# Editing a nanobody against a helical face of ClpS

The surface this nanobody covers is a largely helical patch of ClpS, the ATP-dependent Clp protease adapter protein, here from Cyanobacteriota. Methionine and valine side chains lie there among polar and acidic neighbours. All structures and binding effects described here are computed by a model, and none has been measured.

Target sequence: MSVETLEKRSVVRKPAPRYRVLLHNDDFNTMEYVVQVLIQTVAGMTQPQAVSIMMEAHTNGMALVITCAQEHAEFYCETLKNHGLSSTIEPDE

Starting nanobody: QVQLQESGGGLVQAGGSLRLSCAASGNPYDLLALGWYRQAPGKEREFVAAIISDGKAYYADSVKGRFTISRDNAKNTVYLQMNSLKPEDTAVYYCASLLSGYWGQGTQVTVSS

Folding the sequences together gives this model.
């Protein structure tokens, strides 16, 4: 009977899955309002960071807000939507 | 309140270059994101370029590769270097404080064939 040649599988603990929170362009909210909502919603968000995210969404249609654990990404996305912004999440491959 | 003063407009032949300047003053929030809009006769005002206090720059697709925005934070002055100008770039160019929604009186740029 042939010897089993399967490599001993090392135990590798995968990091918790991460999700990207995306902001999409909209034509209804002012730039100032978008910036204020981002700062209020995302812990540690600075004014320059929020402006950069808003400008990226404005110029390119979409911007990455933050990459984080799924539960936080869902919270951020829902909070942004509750403030009238357009937001989605997706797995960080 | 923000104050914005544009300069550097003029007449230039197609393919030429021009540099616009904007002296800005106001509270730090109003100066955080500065930029340029333009309006040609009979058209809506359109975004041209913006620059954040950290130096990040953003451009409309129609000017990418031809226009460069920069700023001197010590002087709160923003520059728009316009190269390879085309007749469709003819417009009044307005310096703007993006977060406050204010813009200056504008400076005329005319690009002849």
């Amino acid at each position: 009977m042939s010897v089993e040649t399967l490599e001993k599988r090392s135990v590798v603990r995968k990091p918790a899955p991460r999700y990207r929170v995306l902001l999409h362009n909209d034509d209804f909210n002012t730039m100032e309002y978008v910036v204020q909502v981002l700062i209020q919603t995302v812990a540690g968000m600075t004014q320059p960071q929020a402006v950069s995210i808003m400008m990226e969404a404005h110029t390119n249609g979409m911007a990455l807000v933050i990459t984080c654990a799924q539960e936080h990404a869902e919270f951020y996305c829902e909070t942004l939507k509750n403030h009238g912004l357009s937001s989605t999440i997706e797995p960080d491959e | 309140q923000v104050q914005l003063q544009e300069s550097g407009g003029g007449l230039v032949q197609a393919g030429g270059s021009l540099r616009l300047s904007c002296a800005a003053s106001g509270n730090p929030y109003d100066l955080l994101a500065l930029g340029w809009y333009r309006q040609a006769p009979g058209k809506e005002r359109e975004f041209v370029a913006a620059i954040i206090s950290d130096g990040k720059a953003y451009y409309a697709d129609s000017v990418k590769g031809r226009f460069t925005i920069s700023r001197d934070n010590a002087k709160n002055t923003v520059y728009l270097q316009m190269n390879s100008l085309k007749p469709e770039d003819t417009a009044v160019y307005y310096c703007a404080s993006l977060l406050s929604g204010y813009w200056g009186q504008g400076t005329q740029v005319t690009v002849s064939s």

Residues are numbered sequentially along each chain, without an antibody numbering scheme. At the start, the binder's CDR1 lies by target Glu32 and Gln47, and its CDR3 meets Met31, Val51 and Met55. CDR2 and the binder's framework Phe47 together cover target Val51, Ser52, Met55 and Thr59. Each trial is compared with the parent, meaning the best design up to that point.

## Trial 1: I52M

Binder Ile52, in CDR2, rests against target Val51. The edit exchanges its compact, branched side chain for a longer, flexible methionine.

Predicted binding is sharply reduced, and the starting design remains the parent. The model cannot place the variant reliably, so there are no new contacts to read. Isoleucine may supply a firm shape that methionine lacks in these surroundings.

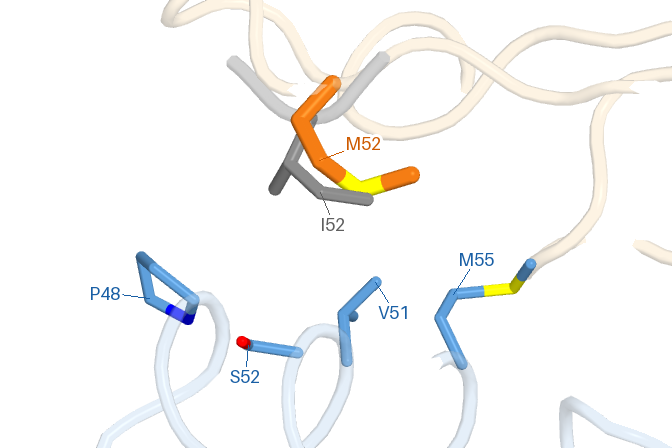
I52M beside target Pro48, Val51, Ser52 and Met55, with the old side chain gray, the new one orange and target residues blue. Each close-up shows one of several predicted models, with close polar atoms joined by dashes; some don't hold up in repeat predictions, and the text doesn't count them.

## Trial 2: K56D/L98S

Binder Lys56, in CDR2, only grazes target Ser52, while Leu98, in CDR3, lies against target Met31 and Met55. One edit reverses a charge, and the other makes a hydrophobic side chain small and polar.

The pair is predicted to bind far worse and is dropped. No trustworthy arrangement of the complex emerges. Serine would cover the methionines poorly, and aspartate might be repelled by target Glu56, but the two effects cannot be separated.

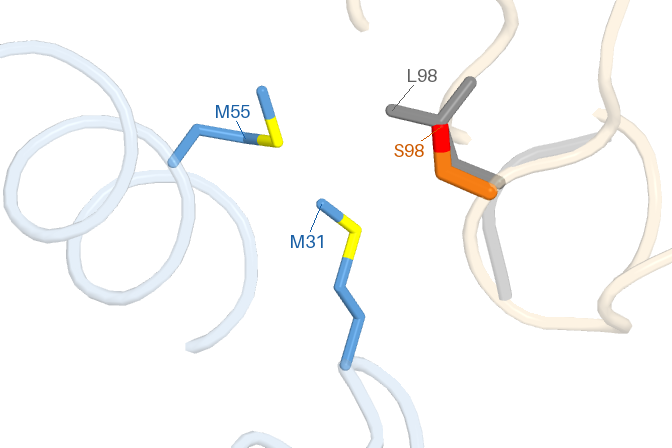
The L98S edit with target Met31 and Met55.

## Trial 3: S100R

Binder Ser100, in CDR3, has no consistent contact with the target. Arginine gives this position a long reach and a positive charge.

The modelled interaction gets stronger, and this variant becomes the parent. Arg100 reaches target Glu32, and binder Tyr29 gains a hydrogen bond to the same glutamate. The likely benefit is that a previously idle position now offers a complementary charge to an acidic side chain.

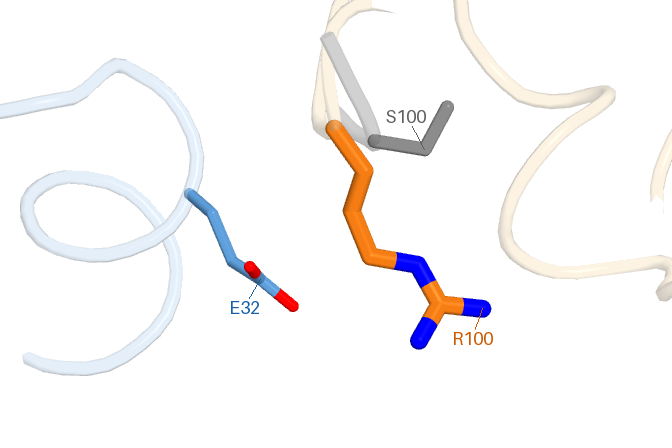
S100R and target Glu32.

## Trial 4: I52M

The methionine edit is now made with Arg100 present. Binder Ile52 still leans on target Val51.

Predicted binding is reduced, so the parent keeps isoleucine. Met52 contacts target Met55 in place of Val51, and binder Tyr29 picks up a contact with target Gln47. The longer side chain seems to give up a useful fit against the valine without adequate return.

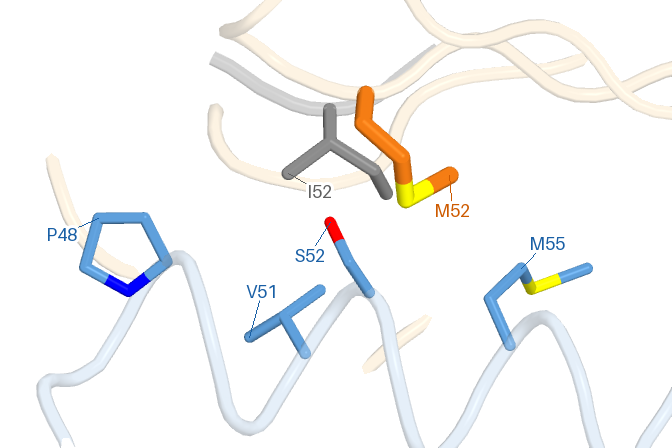
I52M among target Pro48, Val51, Ser52 and Met55.

## Trial 5: Y58F

In the parent, binder Tyr58 of CDR2 hydrogen-bonds to the backbone of target Ser52 and lies along Met55 and Glu56. Phenylalanine keeps the ring and removes the hydroxyl.

This edit is predicted to strengthen binding and is carried forward. Phe58 sits against target Ser52, Met55 and Glu56, while binder Lys56 now hydrogen-bonds to Ser52. The ring is probably the useful part: a hydroxyl is costly to strip of water, and the serine finds another polar partner anyway.

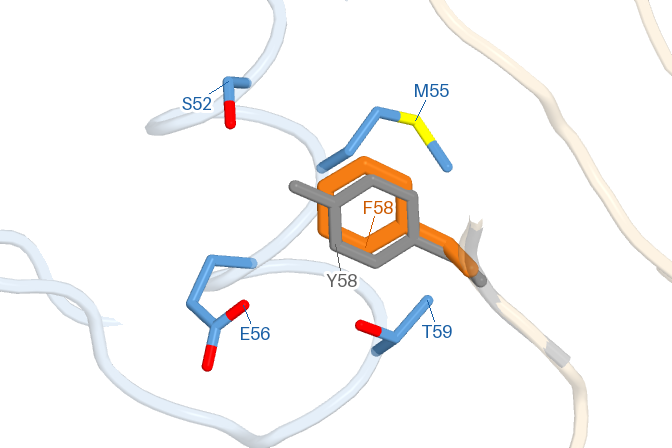
Y58F with target Ser52, Met55, Glu56 and Thr59.

## Trial 6: I52M

With Phe58 and Arg100 in place, binder Ile52 touches both Pro48 and Val51 of the target. It is again changed to methionine.

The modelled interaction gets much weaker, and the parent stands. Met52 holds target Val51 but trades Pro48 for Met55. Binder Phe58 loses target Ser52, although binder Tyr29 gains Gln47. Methionine may disturb the neighbouring ring, but these modest shifts do not fully explain so large a drop.

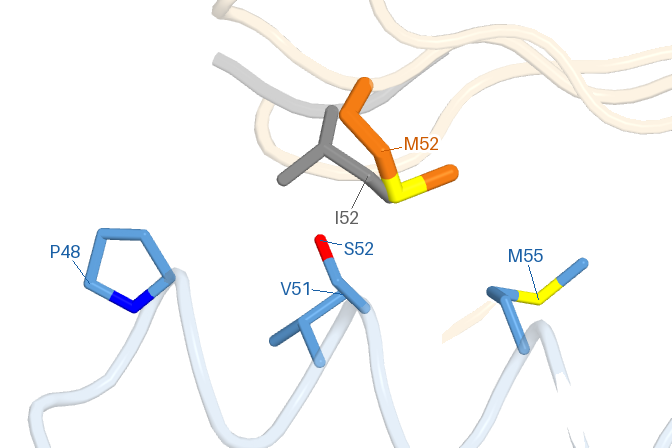
I52M near target Pro48, Val51, Ser52 and Met55.

## Trial 7: A33L

Binder Ala33, in CDR1, makes only glancing contact with target Val51. Leucine extends it with a branched hydrocarbon group.

Predicted binding is improved, and Leu33 joins the parent. It nestles against target Val51 and Met55. Binder Ile52 gains contact with target Ser52, while binder Leu98 gives up Met55. Leucine probably fills hydrophobic space that alanine is too short to occupy.

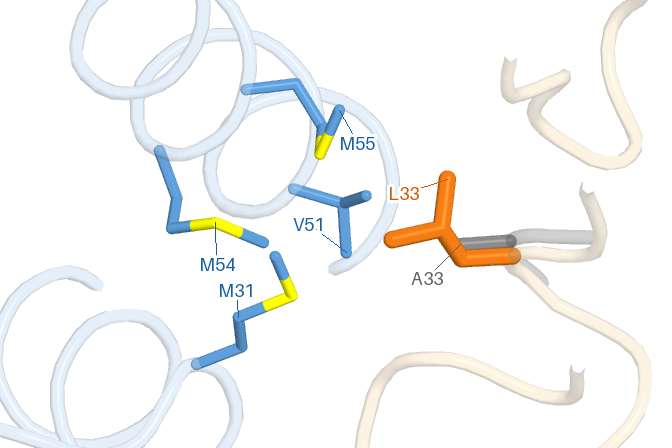
A33L facing target Met31, Val51, Met54 and Met55.

## Trial 8: L33K

Binder Leu33 now covers target Val51 and Met55. Lysine also has a long hydrocarbon stretch, but it ends in a charge.

The lysine variant is predicted to bind much worse, so leucine stays. The model finds no dependable docking for it. Presumably the charged tip would be buried among nonpolar side chains with nothing to compensate it, which fits the advantage of leucine over alanine.

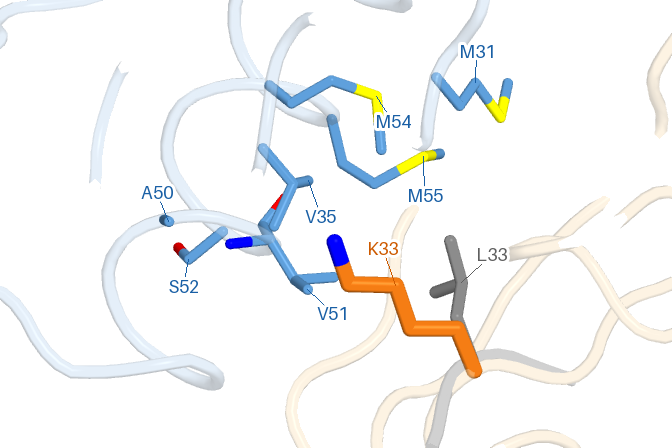
L33K, with the variant laid onto the parent's pose, near target Met31, Val51, Met54 and Met55.

## Trial 9: I52M/L99H

Binder Ile52 contacts target Val51 and Ser52, and binder Leu99, in CDR3, contacts target Met31 and Val51. Methionine at the first position is paired with histidine at the second.

Together they are predicted to strengthen binding, and both enter the parent. Met52 spans target Pro48, Val51 and Ser52. His99 keeps Val51 and forms a backbone-to-backbone hydrogen bond with target Glu32. Binder Leu32, Phe47 and Phe58 gain target Pro48, His58 and Thr59, respectively, while binder Tyr29 leaves Glu32 and Phe58 leaves Ser52.

These scattered changes suggest a small resettling of the interface. Methionine alone lowered predicted binding in every earlier parent, so its fit may depend on His99 or Leu33, or histidine may simply outweigh its cost. Neither edit can claim the gain individually.

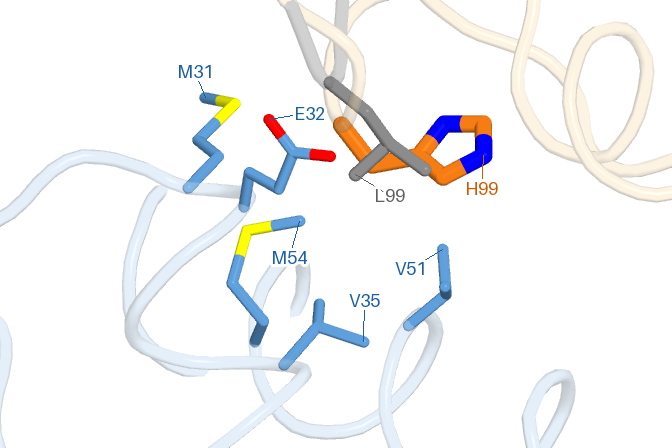
The L99H edit with target Met31, Glu32, Val35, Val51 and Met54.

## Trial 10: L98I

Binder Leu98 now touches only Met31 on the target. Isoleucine has the same size, with its branch closer to the backbone.

Predicted binding is essentially unchanged, and the parent retains leucine. Ile98 reaches both target Met31 and Met55. Binder Tyr29 returns to target Glu32 and hydrogen-bonds to it and to Gln36, while binder Phe47 loses target His58. Either hydrophobic shape seems to serve, and the added contacts bring no clear predicted advantage.

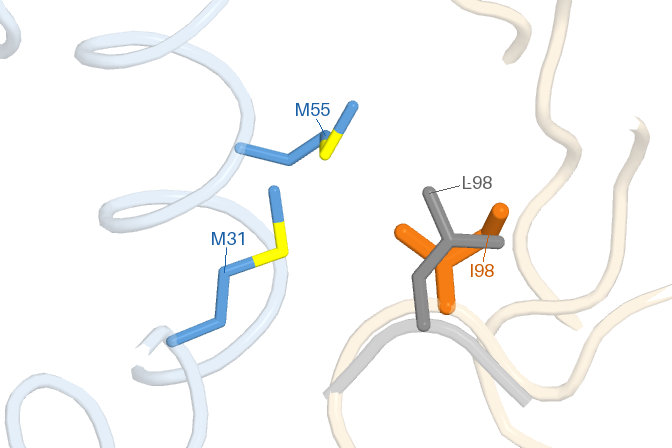
L98I beside target Met31 and Met55.

## Trial 11: Y29T/F58L

Binder Tyr29, in CDR1, lies against target Gln47, and binder Phe58 covers target Met55, Glu56 and Thr59. Both aromatic rings give way to smaller side chains.

The modelled interaction weakens greatly, and neither edit is kept. The nanobody shifts on the target. Thr29 makes a backbone hydrogen bond with target Gln47, and Leu58 meets Met55 and His58. Binder Phe47 moves from target Met55 and His58 to Met31, binder Leu32 loses Val51, and His99 gains a hydrogen bond to Gln47. The rings may help hold the binder's orientation, though their separate shares are unknown.

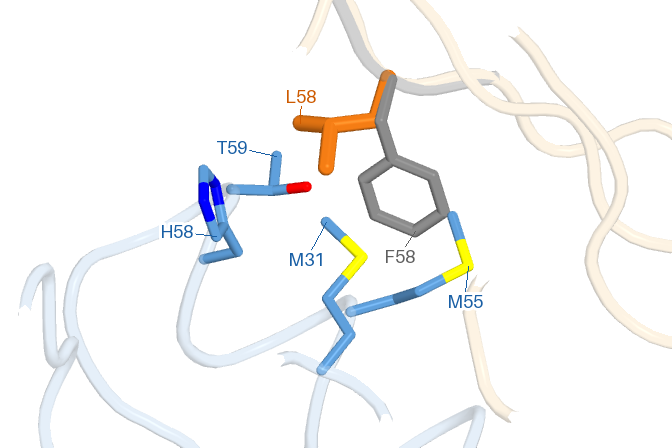
F58L, with the old binder laid onto the new pose, near target Met31, Met55, His58 and Thr59.

## Trial 12: F58N

Here binder Phe58 is edited alone. Its ring, spread over target Met55, Glu56 and Thr59, becomes a small polar amide.

Predicted binding falls steeply, so phenylalanine remains. Asn58 still touches target Met55 and Thr59 but misses Glu56. Binder Phe47 loses target His58 and Thr59, and binder Met52 loses Pro48. A broad nonpolar ring here appears both to cover the helix and to keep neighbouring binder residues seated.

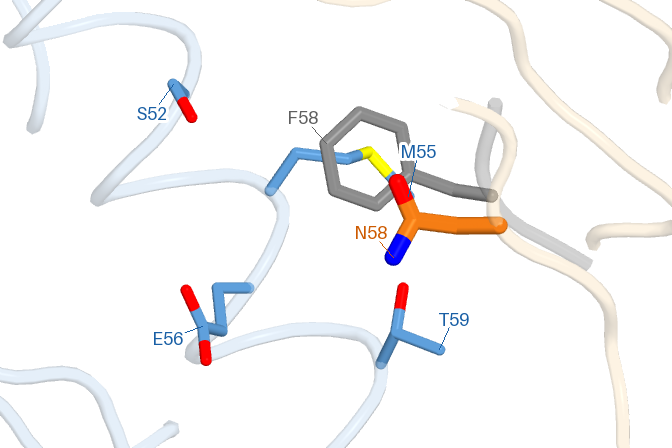
F58N with target Ser52, Met55, Glu56 and Thr59.

## Trial 13: Y29P

Binder Tyr29 rests on target Gln47. Proline shortens the side chain and restricts the backbone, directly after the binder's existing Pro28.

This edit is predicted to weaken binding severely and is discarded. Pro29 has no lasting contact with the target. The cost may come from losing tyrosine's reach, from reshaping CDR1 with consecutive prolines, or from both.

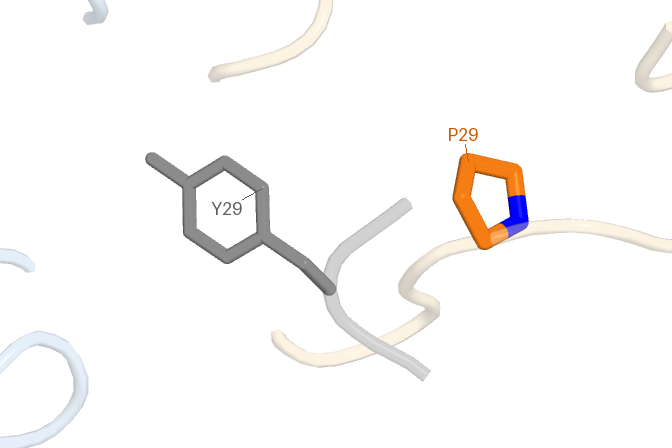
Y29P, with the old binder laid onto the new pose and no target residue close enough to be drawn.

## Trial 14: F58I/H99Y

Binder Phe58 lies over target Met55, Glu56 and Thr59, while binder His99 touches target Val51 and shares a backbone hydrogen bond with Glu32. The edits remove one ring and enlarge the other.

The variant is predicted to bind far worse than the parent, which is retained. Its placement is too uncertain for contacts to be assigned. Losing the ring at binder position 58 fits the earlier pattern, so the result says little about tyrosine at 99 by itself.

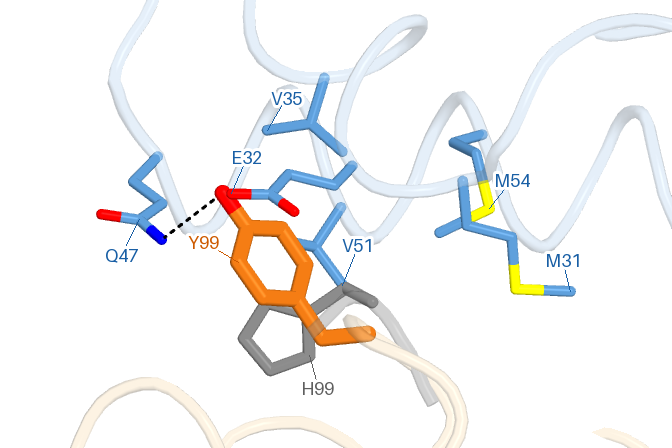
The H99Y edit with target Met31, Glu32, Val35, Gln47, Val51 and Met54.

## Trial 15: H99T

Binder His99, with its Val51 contact and backbone bond to Glu32 on the target, is replaced by the smaller, branched threonine.

The modelled interaction gets weaker, and histidine stays. Thr99 keeps target Val51 but loses the bond to Glu32. Because that bond joins main-chain atoms, histidine probably acts indirectly, by positioning the loop so that it can form.

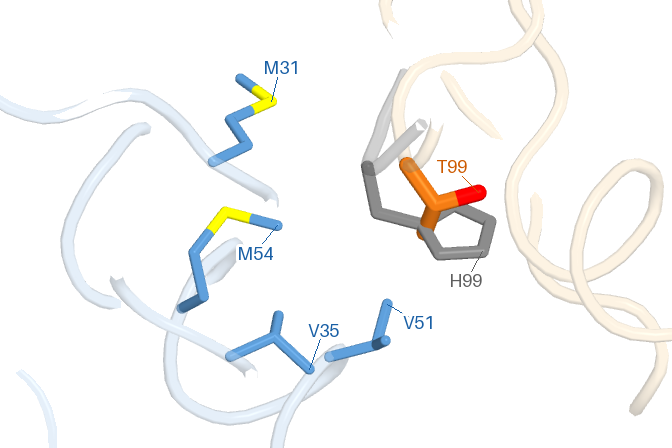
H99T near target Met31, Val35, Val51 and Met54.

## Trial 16: M52I/R100S

Binder Met52 touches target Pro48, Val51 and Ser52, and binder Arg100 now forms a salt bridge with target Glu32. Both revert to their starting residues.

Predicted binding is greatly reduced, and the reversions are not adopted. Ile52 keeps target Val51 and Ser52 but loses Pro48, Ser100 only brushes Glu32, and binder Phe47 loses target His58. The missing salt bridge is a plausible cause, given trial 3, so this does not establish that methionine is preferable at binder position 52.

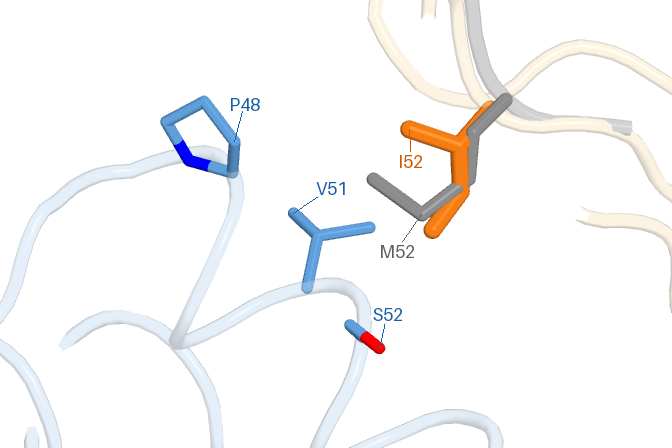
The M52I edit with target Pro48, Val51 and Ser52.

## The final design

The best design is the one from trial 9, carrying A33L/I52M/Y58F/L99H/S100R. It is predicted to bind far better than the start, and its interface is modelled with confidence.

Final nanobody: QVQLQESGGGLVQAGGSLRLSCAASGNPYDLLLLGWYRQAPGKEREFVAAIMSDGKAFYADSVKGRFTISRDNAKNTVYLQMNSLKPEDTAVYYCASLHRGYWGQGTQVTVSS

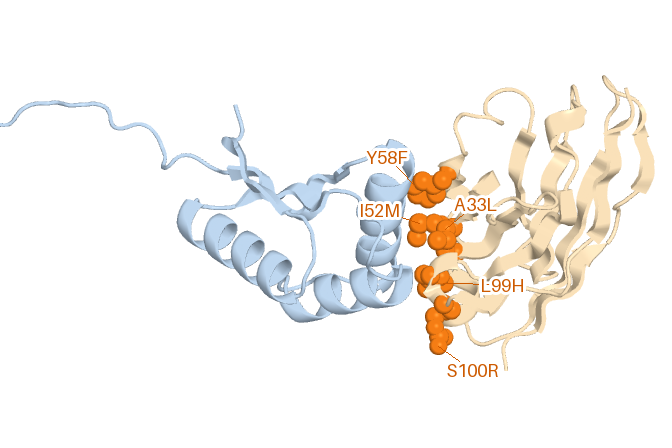
The whole final complex, with the target pale blue, the binder pale orange and the side chains that differ from the start as orange spheres.

## What this target wants from a binder

The predictions favor hydrophobic cover over target Met31, Val51 and Met55. Leucine suits binder position 33, and either leucine or isoleucine suits 98. Position 58 favors an aromatic ring along target Met55, Glu56 and Thr59, with phenylalanine ahead of tyrosine. Binder Leu32 and Phe47 extend this cover in the final model, though neither was varied.

At the polar margins, the predictions favor arginine at binder position 100 to pair with target Glu32, and histidine over threonine at 99, where the backbone bonds to that same residue. Binder Tyr29 is best left against target Gln47, and binder Lys56 supplies a hydrogen bond to Ser52. Binder position 52 covers target Val51 with a hydrophobic side chain, but methionine there is supported only alongside Leu33 and His99.

The predictions disfavor a charge at binder position 33, proline at 29, a small polar residue at 58, and the pairing of Asp56 with Ser98. Every variant lacking a ring at binder position 58 is predicted to bind much worse.